# A nanobody against a bacterial tRNA methyltransferase

This site on bacterial tRNA (cytidine(34)-2'-O)-methyltransferase poses a problem of mixed chemistry. Much of it is loop, with acidic and basic side chains close to aromatic and aliphatic ones, so a binder has to cover nonpolar surface without stranding a charge. All structures and outcomes here come from computation, not from experiment.

Target sequence: MLVALFEPEIPQNTGNIIRLCANVGLSLDVVKPLGFTLNDKHLKRAGLDYHDRVTIFQHADAESFYAHHADRRVIAFSTKATHYYHHFQFMETDVLLFGPESRGLDQHTLSRCDATLRLPMQPVSRSLNLANTVSIVVYEALRQCDFRGLV

Starting binder, a 126-residue nanobody (VHH): QVQLQESGGGLVAAGGSLRLSCAASGNSDFIFAMGWYRQAPGKERELVASITKRGATKYADSVKGRFTISRDNAKNTVYLAMASLKPEDTAVYYCAASQYPGRSRRGYRPEDFQYWGQGTQVTVSS

In silico complex, binder last:
């Protein structure tokens, strides 16, 4: 299981996600273009000392990303989905794909994924912060495998 | 929930060609992999070819270079183009679908598939 960020825009969110991935033993994919460089000071501040503990794989574009993961399920998260994340059975081989903060995943990107899921929210809410969304989804997927390898 | 309908089987002379189709209907939104298995009389069901939603393919060694699997995601339909057919290709061909990746690095096992078609007969005369 791994986390993939599609064209992430806000370095603080990516830094927080790096910290999450380090602490739960997940690798991180990013699909270019990024809204920042991986040496960005705000990203490094949010990621603290965890940058060295996470394998970050950069994909030049969406096509490279999908080809790299051709044998895995790519599970997208979008507020426009009709299926809830907590009703879905995750697998340890799944790629969890999250969209750019300002616009989410577009329909073309979603059509390339194996499933599209949403988090339940109050009716008037639009979206959650990216790092919060990633953390919630990752911990549900980990809960389903009984937090194997974690204490 | 998911229903699979095969078509395109029949009788063909050795060296000939056939194209099998299998359409998935019902609650097919989460189908990850589709494939073809075959079973000759007195033999175990064997994988012929499989394809994922994003186009990753696997083939049995006995059909590599002769058979091509393809998939139309908009129609939830999988195809098997069979060329250079041999008498040993004679079998009942089954369409299968799975919501999950195979558990083996070598591809999909029959137990990895939740949904199966009724089968279509392919007979290759010598």
């Amino acid at each position: 299981m791994l986390v993939a960020l599609f064209e992430p825009e806000i370095p603080q969110n990516t830094g927080n996600i790096i910290r999450l991935c380090a602490n739960v033993g997940l690798s991180l994919d990013v699909v270019k273009p990024l809204g920042f460089t991986l040496n960005d000071k705000h990203l490094k501040r949010a990621g603290l000392d965890y940058h060295d503990r996470v394998t970050i794989f950069q994909h030049a574009d969406a096509e490279s990303f999908y080809a790299h993961h051709a044998d895995r399920r790519v599970i997208a998260f979008s507020t426009k989905a009709t299926h809830y994340y907590h009703h879905f059975q995750f697998m340890e081989t799944d790629v969890l794909l999250f969209g750019p903060e300002s616009r989410g995943l577009d329909q073309h990107t979603l059509s390339r994924c194996d499933a599209t899921l949403r988090l339940p929210m109050q009716p008037v809410s639009r979206s959650l912060n990216l790092a919060n969304t990633v953390s919630i989804v990752v911990y549900e997927a980990l809960r389903q495998c009984d937090f194997r390898g974690l204490v | 929930q998911v229903q699979l309908q095969e078509s395109g089987g029949g009788l063909v002379a050795a060296g000939g060609s056939l194209r099998l189709s299998c359409a998935a209907s019902g609650n097919s939104d989460f189908i990850f992999a589709m494939g073809w298995y075959r079973q000759a009389p007195g033999k175990e069901r064997e994988l012929v070819a499989s394809i994922t939603k994003r186009g990753a393919t696997k083939y049995a060694d006995s059909v590599k270079g002769r058979f091509t699997i393809s998939r139309d995601n908009a129609k939830n339909t999988v195809y098997l183009a069979m060329a250079s057919l041999k008498p040993e290709d004679t079998a009942v061909y089954y369409c299968a679908a799975s919501q999950y990746p195979g558990r083996s690095r070598r591809g999909y096992r029959p137990e990895d598939f939740q949904y199966w078609g009724q089968g279509t007969q392919v007979t290759v005369s010598s």

Numbering runs sequentially along each chain and follows no antibody scheme.

In the starting model, CDR1 lays F30 against the target's H83, F88 and A115, and F32 against its R72, R73 and D114. CDR2 hydrogen-bonds to the target's backbone, and its R54 forms a salt bridge with D114. In CDR3, Y100 and P101 rest on the target's R73 and M91. Each variant is built on the running best and compared with it.

## CDR2 and CDR3 along the target's 70–73 loop

Relative to the starting design, A56N is predicted to favor complex formation. This CDR2 alanine simply touches the target's A70, whereas asparagine hydrogen-bonds to D71, and the binder's R54 gains a hydrogen bond to the A70 backbone. A short, neutral amide plausibly suits the acidic loop residue. A56N is carried forward.

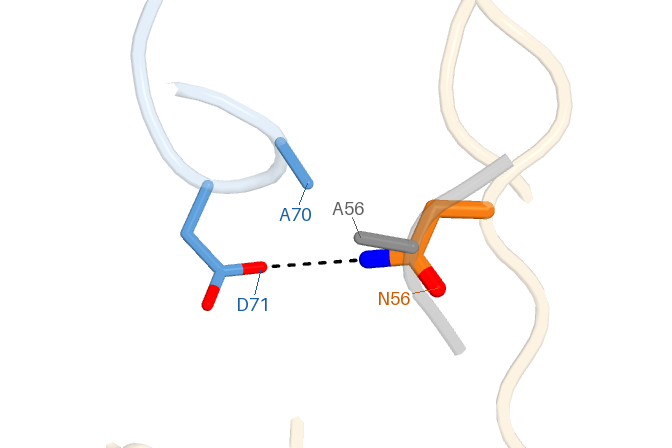
A56N beside the target's A70 and D71, with the old side chain gray, the new one orange and target residues blue. Only one of the repeated predictions is pictured each time, with dashes for its possible hydrogen bonds; the text goes by what most predictions agree on, which may be fewer bonds.

The P101E variant shows greatly reduced predicted binding. The CDR3 proline lies against the target's R73 and M91, but with glutamate the binder has no reliable placement. An arginine nearby might seem to invite an acid, yet a longer, charged side chain may fit poorly beside the methionine. Proline stays.

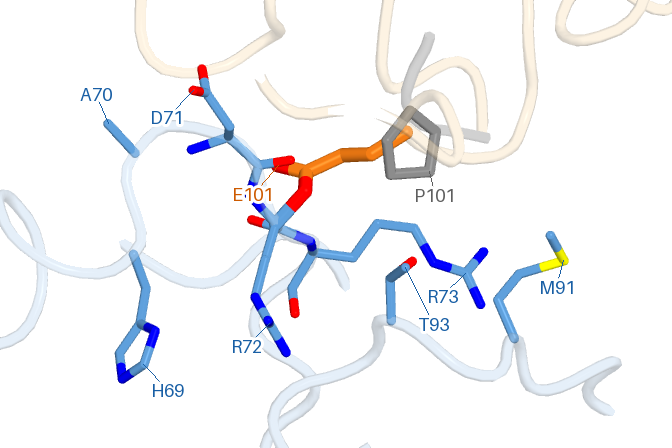
P101E with the target's H69, A70, D71, R72, R73, M91 and T93.

Against the target, N56K+Q99Y is computed to perform worse than the running best. Beforehand, N56 bonds to the target's D71 and the backbone of CDR3's Q99 bonds to R73; afterwards the docking is too uncertain to read. Losing the amide at 56 could matter, but the two replacements cannot be separated, and neither is kept.

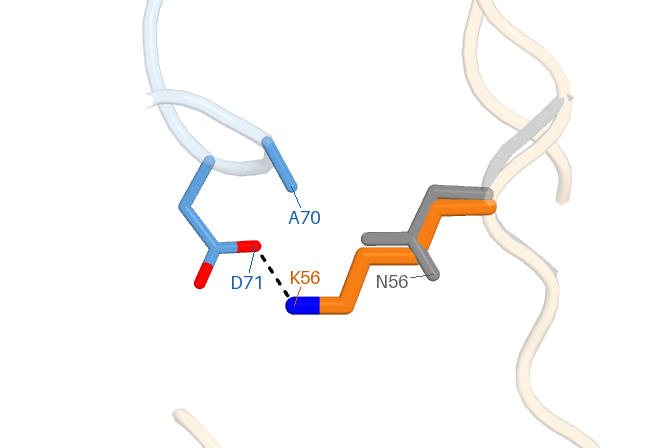
N56K near the target's A70 and D71.

## The CDR1 phenylalanines

Carrying F30T, the binder is severely impaired in modelled binding. In the running best, F30 covers a largely nonpolar patch formed by the target's H83, F88, A115 and L117. Threonine gives no dependable pose, presumably because it cannot reproduce the ring's broad contact. F30 is retained.

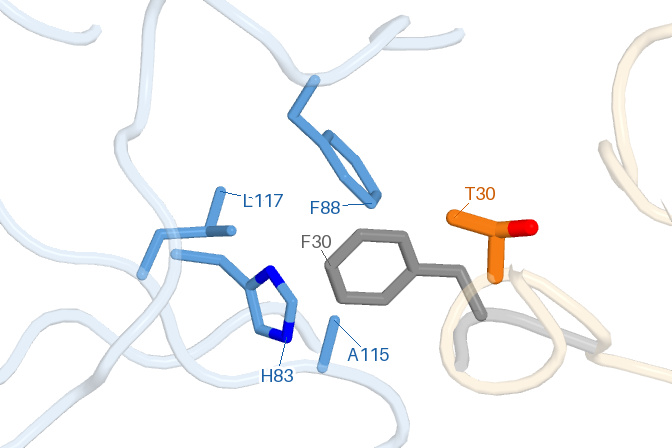
F30T, laid onto the earlier design's pose, with the target's H83, F88, A115 and L117.

F32L is predicted to strongly disfavor complex formation. F32 sits against the target's R72, R73 and D114, and with leucine no convincing complex emerges. An aromatic face can lie along arginine side chains and attract their positive charge, which an aliphatic group does poorly. That may be the loss here, and the replacement is dropped.

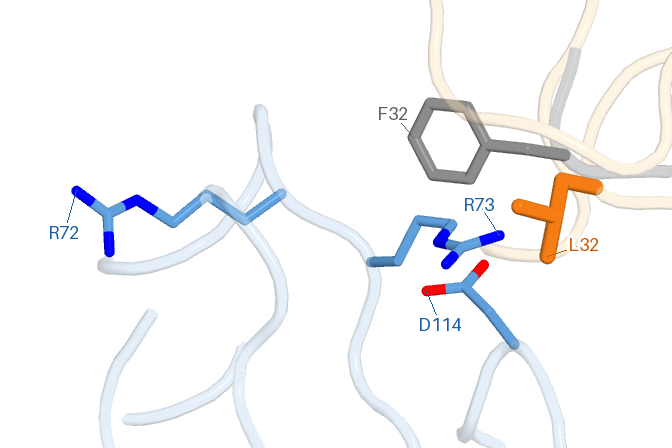
F32L among the target's R72, R73 and D114.

The F30M variant shows much weaker predicted binding. Methionine is hydrophobic and fairly large, yet the arrangement on the target's H83, F88, A115 and L117 gives way to an unresolved pose. Together with the threonine result, this suggests that the patch needs a flat, rigid ring. The running best keeps F30.

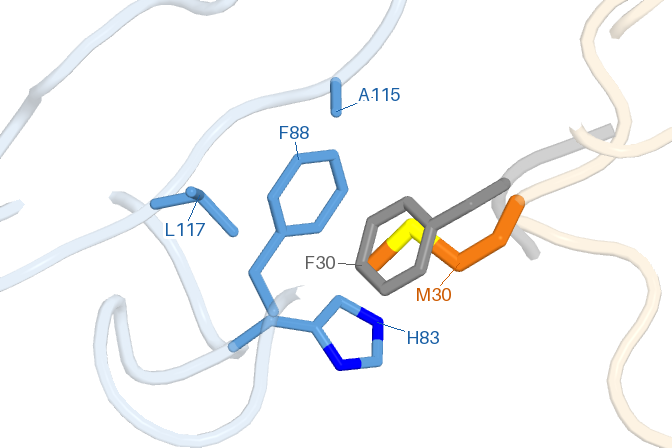
F30M facing the target's H83, F88, A115 and L117.

## CDR3 at the target's M91, and the edge of CDR1

A33V+Y100F is computed to outperform the running best. Position 33, in CDR1, makes no persistent target contact as either residue. F100 keeps the tyrosine's contacts with the target's R73 and M91 and adds Q89. Elsewhere, the binder's K58 gains a salt bridge with D71, while R54 loses its bond to the A70 backbone. The hydroxyl looks dispensable, but the gain cannot be assigned to one replacement. Both are carried forward.

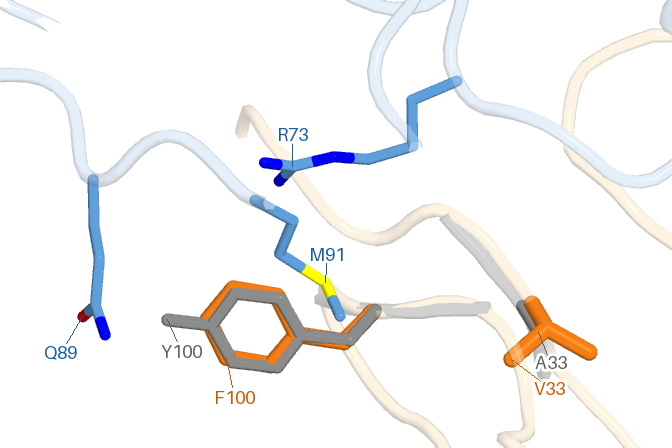
Y100F and A33V, with the target's R73, Q89 and M91.

With P101A, the binder is improved in modelled binding. In the running best the proline touches only the target's R73, whereas alanine contacts M91 instead. A methyl group suits that nonpolar neighbor, and removing the ring may let CDR3 settle more comfortably. This becomes the running best.

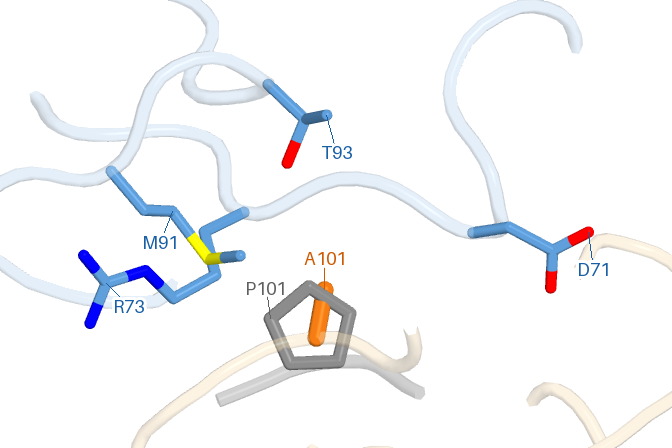
P101A with the target's D71, R73, M91 and T93.

S28I seems, in prediction, to leave complex formation essentially unaffected. Neither serine nor isoleucine at this CDR1 position holds a contact with the target. The adjacent binder residue D29 picks up a hydrogen bond to the target's H83, with no evident benefit. Serine remains.

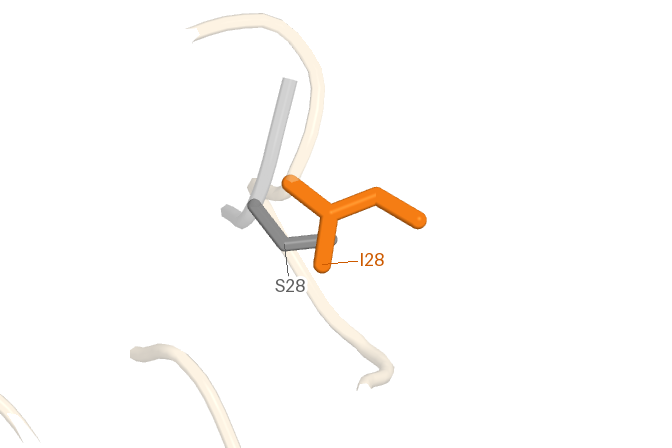
S28I, with no target residue close enough to be drawn.

## In and around the CDR2 and CDR3 contacts

The T52R variant shows a large drop in predicted binding. By now this CDR2 threonine only grazes the target's A70, and arginine leaves the binder without a well-defined position. A light contact need not mean spare room: the long cation may crowd the loop or be repelled by the target's R72. T52 is kept.

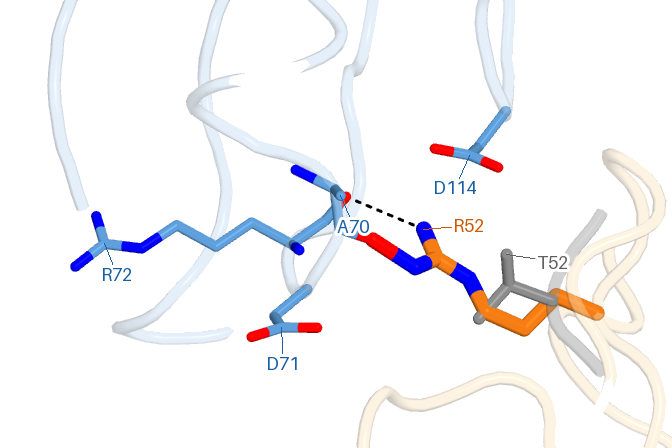
T52R near the target's A70, D71, R72 and D114.

A101M is computed to perform far worse than the running best. Alanine nestles against the target's M91, while methionine yields no trustworthy pose. Since both glutamate and methionine fare badly and alanine improves on proline, size is the likeliest constraint at this position. Alanine stays.

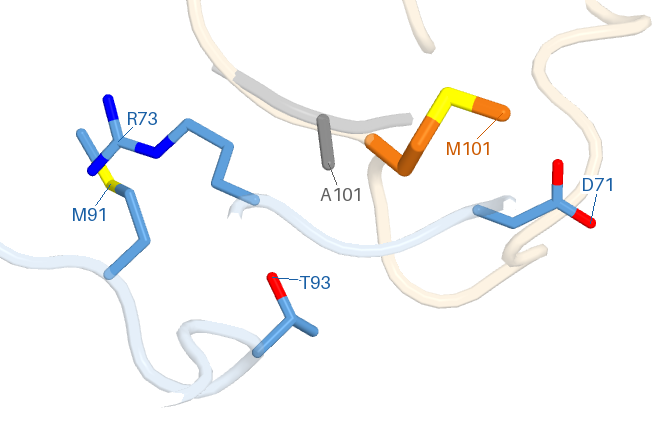
A101M with the target's D71, R73, M91 and T93.

Carrying T57A+G102A, the binder is improved in predicted binding. Neither position 57 in CDR2 nor 102 in CDR3 engages the target consistently, before or after, so the contacts do not explain the gain. Replacing glycine could stiffen CDR3, but neither change is tested alone. Both join the running best.

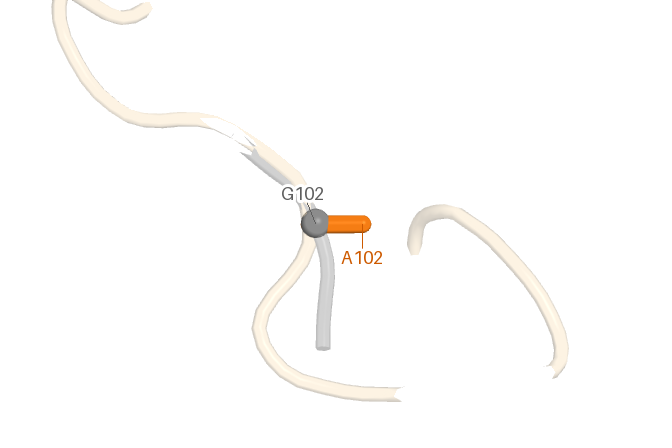
G102A, with no target residue close enough to be drawn.

## Around the target's D114, D71 and R73

F32V+K53N is predicted to heavily disfavor complex formation. F32 lies against the target's R72, R73 and D114, while CDR2's K53 leans on D114 and hydrogen-bonds to its backbone. The variant has no credible docked arrangement. Given the leucine result, losing the ring could be enough, so the cost of K53N remains unknown. Both are discarded.

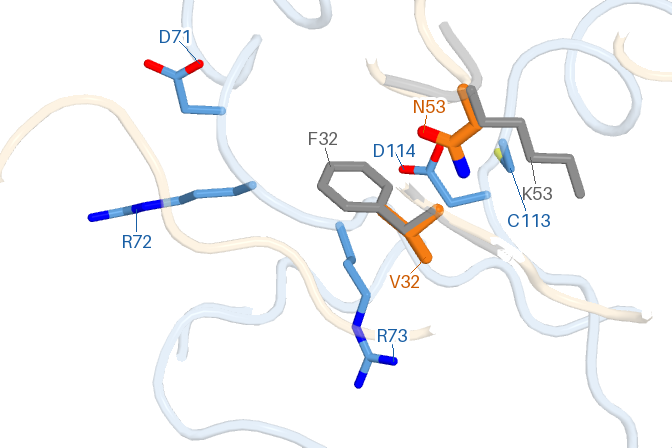
F32V and K53N, laid onto the earlier design's pose, with the target's D71, R72, R73, C113 and D114.

The N56W variant shows reduced binding in the model. Asparagine here touches the target's A70 and hydrogen-bonds to both its backbone and D71. Tryptophan rests against the same residues without those bonds, and the salt bridge from the binder's K58 to D71 disappears. Bulk seems a poor substitute for polar pairing on this loop, and N56 is retained.

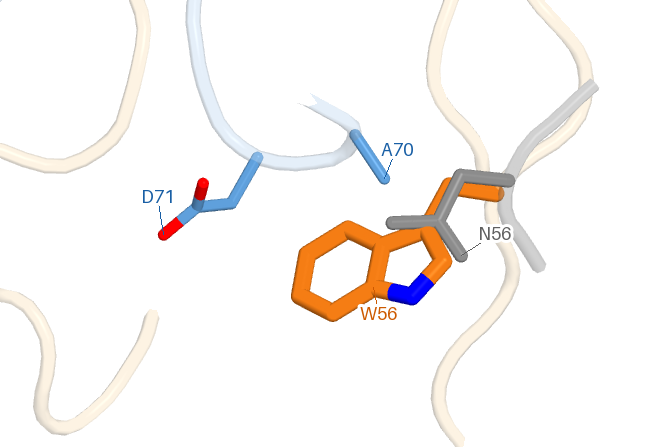
N56W against the target's A70 and D71.

Q99R is computed to perform on par with the running best. Glutamine and arginine make the same hydrogen bond to the target's R73 through the binder's backbone, which probably explains why the swap matters so little. Glutamine stays.

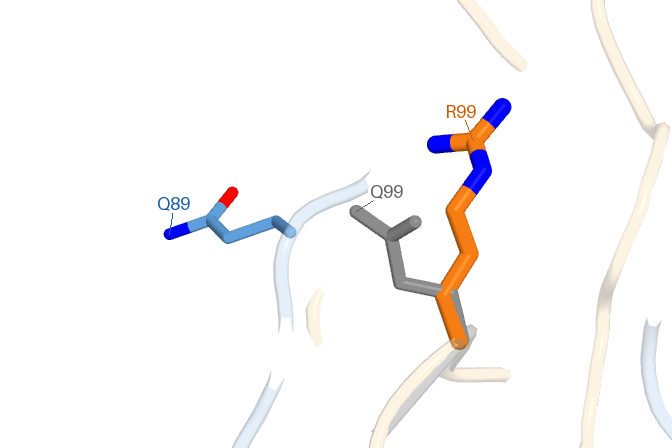
Q99R near the target's Q89.

## What this target wants

The best design overall carries A33V+A56N+T57A+Y100F+P101A+G102A. It is predicted to bind far better than the starting design, with a confidently modelled interface.

Final sequence: QVQLQESGGGLVAAGGSLRLSCAASGNSDFIFVMGWYRQAPGKERELVASITKRGNAKYADSVKGRFTISRDNAKNTVYLAMASLKPEDTAVYYCAASQFAARSRRGYRPEDFQYWGQGTQVTVSS

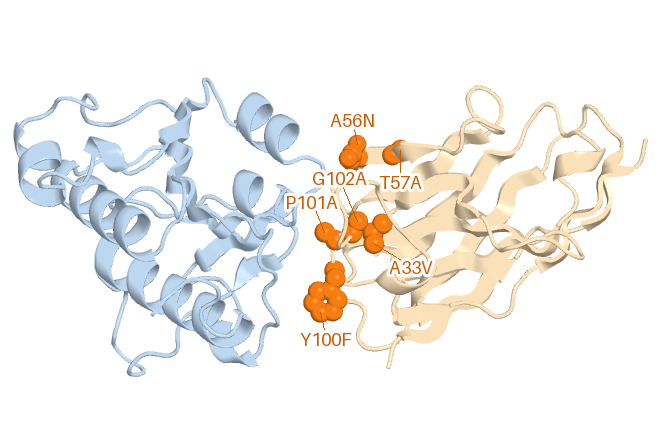
The whole final complex, with the target pale blue, the binder pale orange and the side chains that differ from the start as orange spheres.

The predictions favor aromatic rings in CDR1: F30 on the target's H83, F88 and A115, and F32 against its R72, R73 and D114. Every variant that removes either ring fares much worse, even with a hydrophobic substitute.

In CDR2 they favor a compact hydrogen-bonding residue, N56, at the target's A70 and D71. The final model also pairs the binder's K58 with D71 and its K53 and R54 with D114, while R54 bonds to the backbone of Y66, H69 and R72. None of these basic residues is tested alone.

In CDR3 they favor a small nonpolar A101 against the target's M91, next to the ring of F100, which spans R73, Q89 and M91. Position 99 contributes through its backbone and tolerates arginine. The binder's R105 remains close to the target's R72, a like-charge pairing whose cost is untested.

The changes to avoid, on these predictions, are loss of either CDR1 ring, long side chains at 101, arginine at 52, and bulk in place of the amide at 56.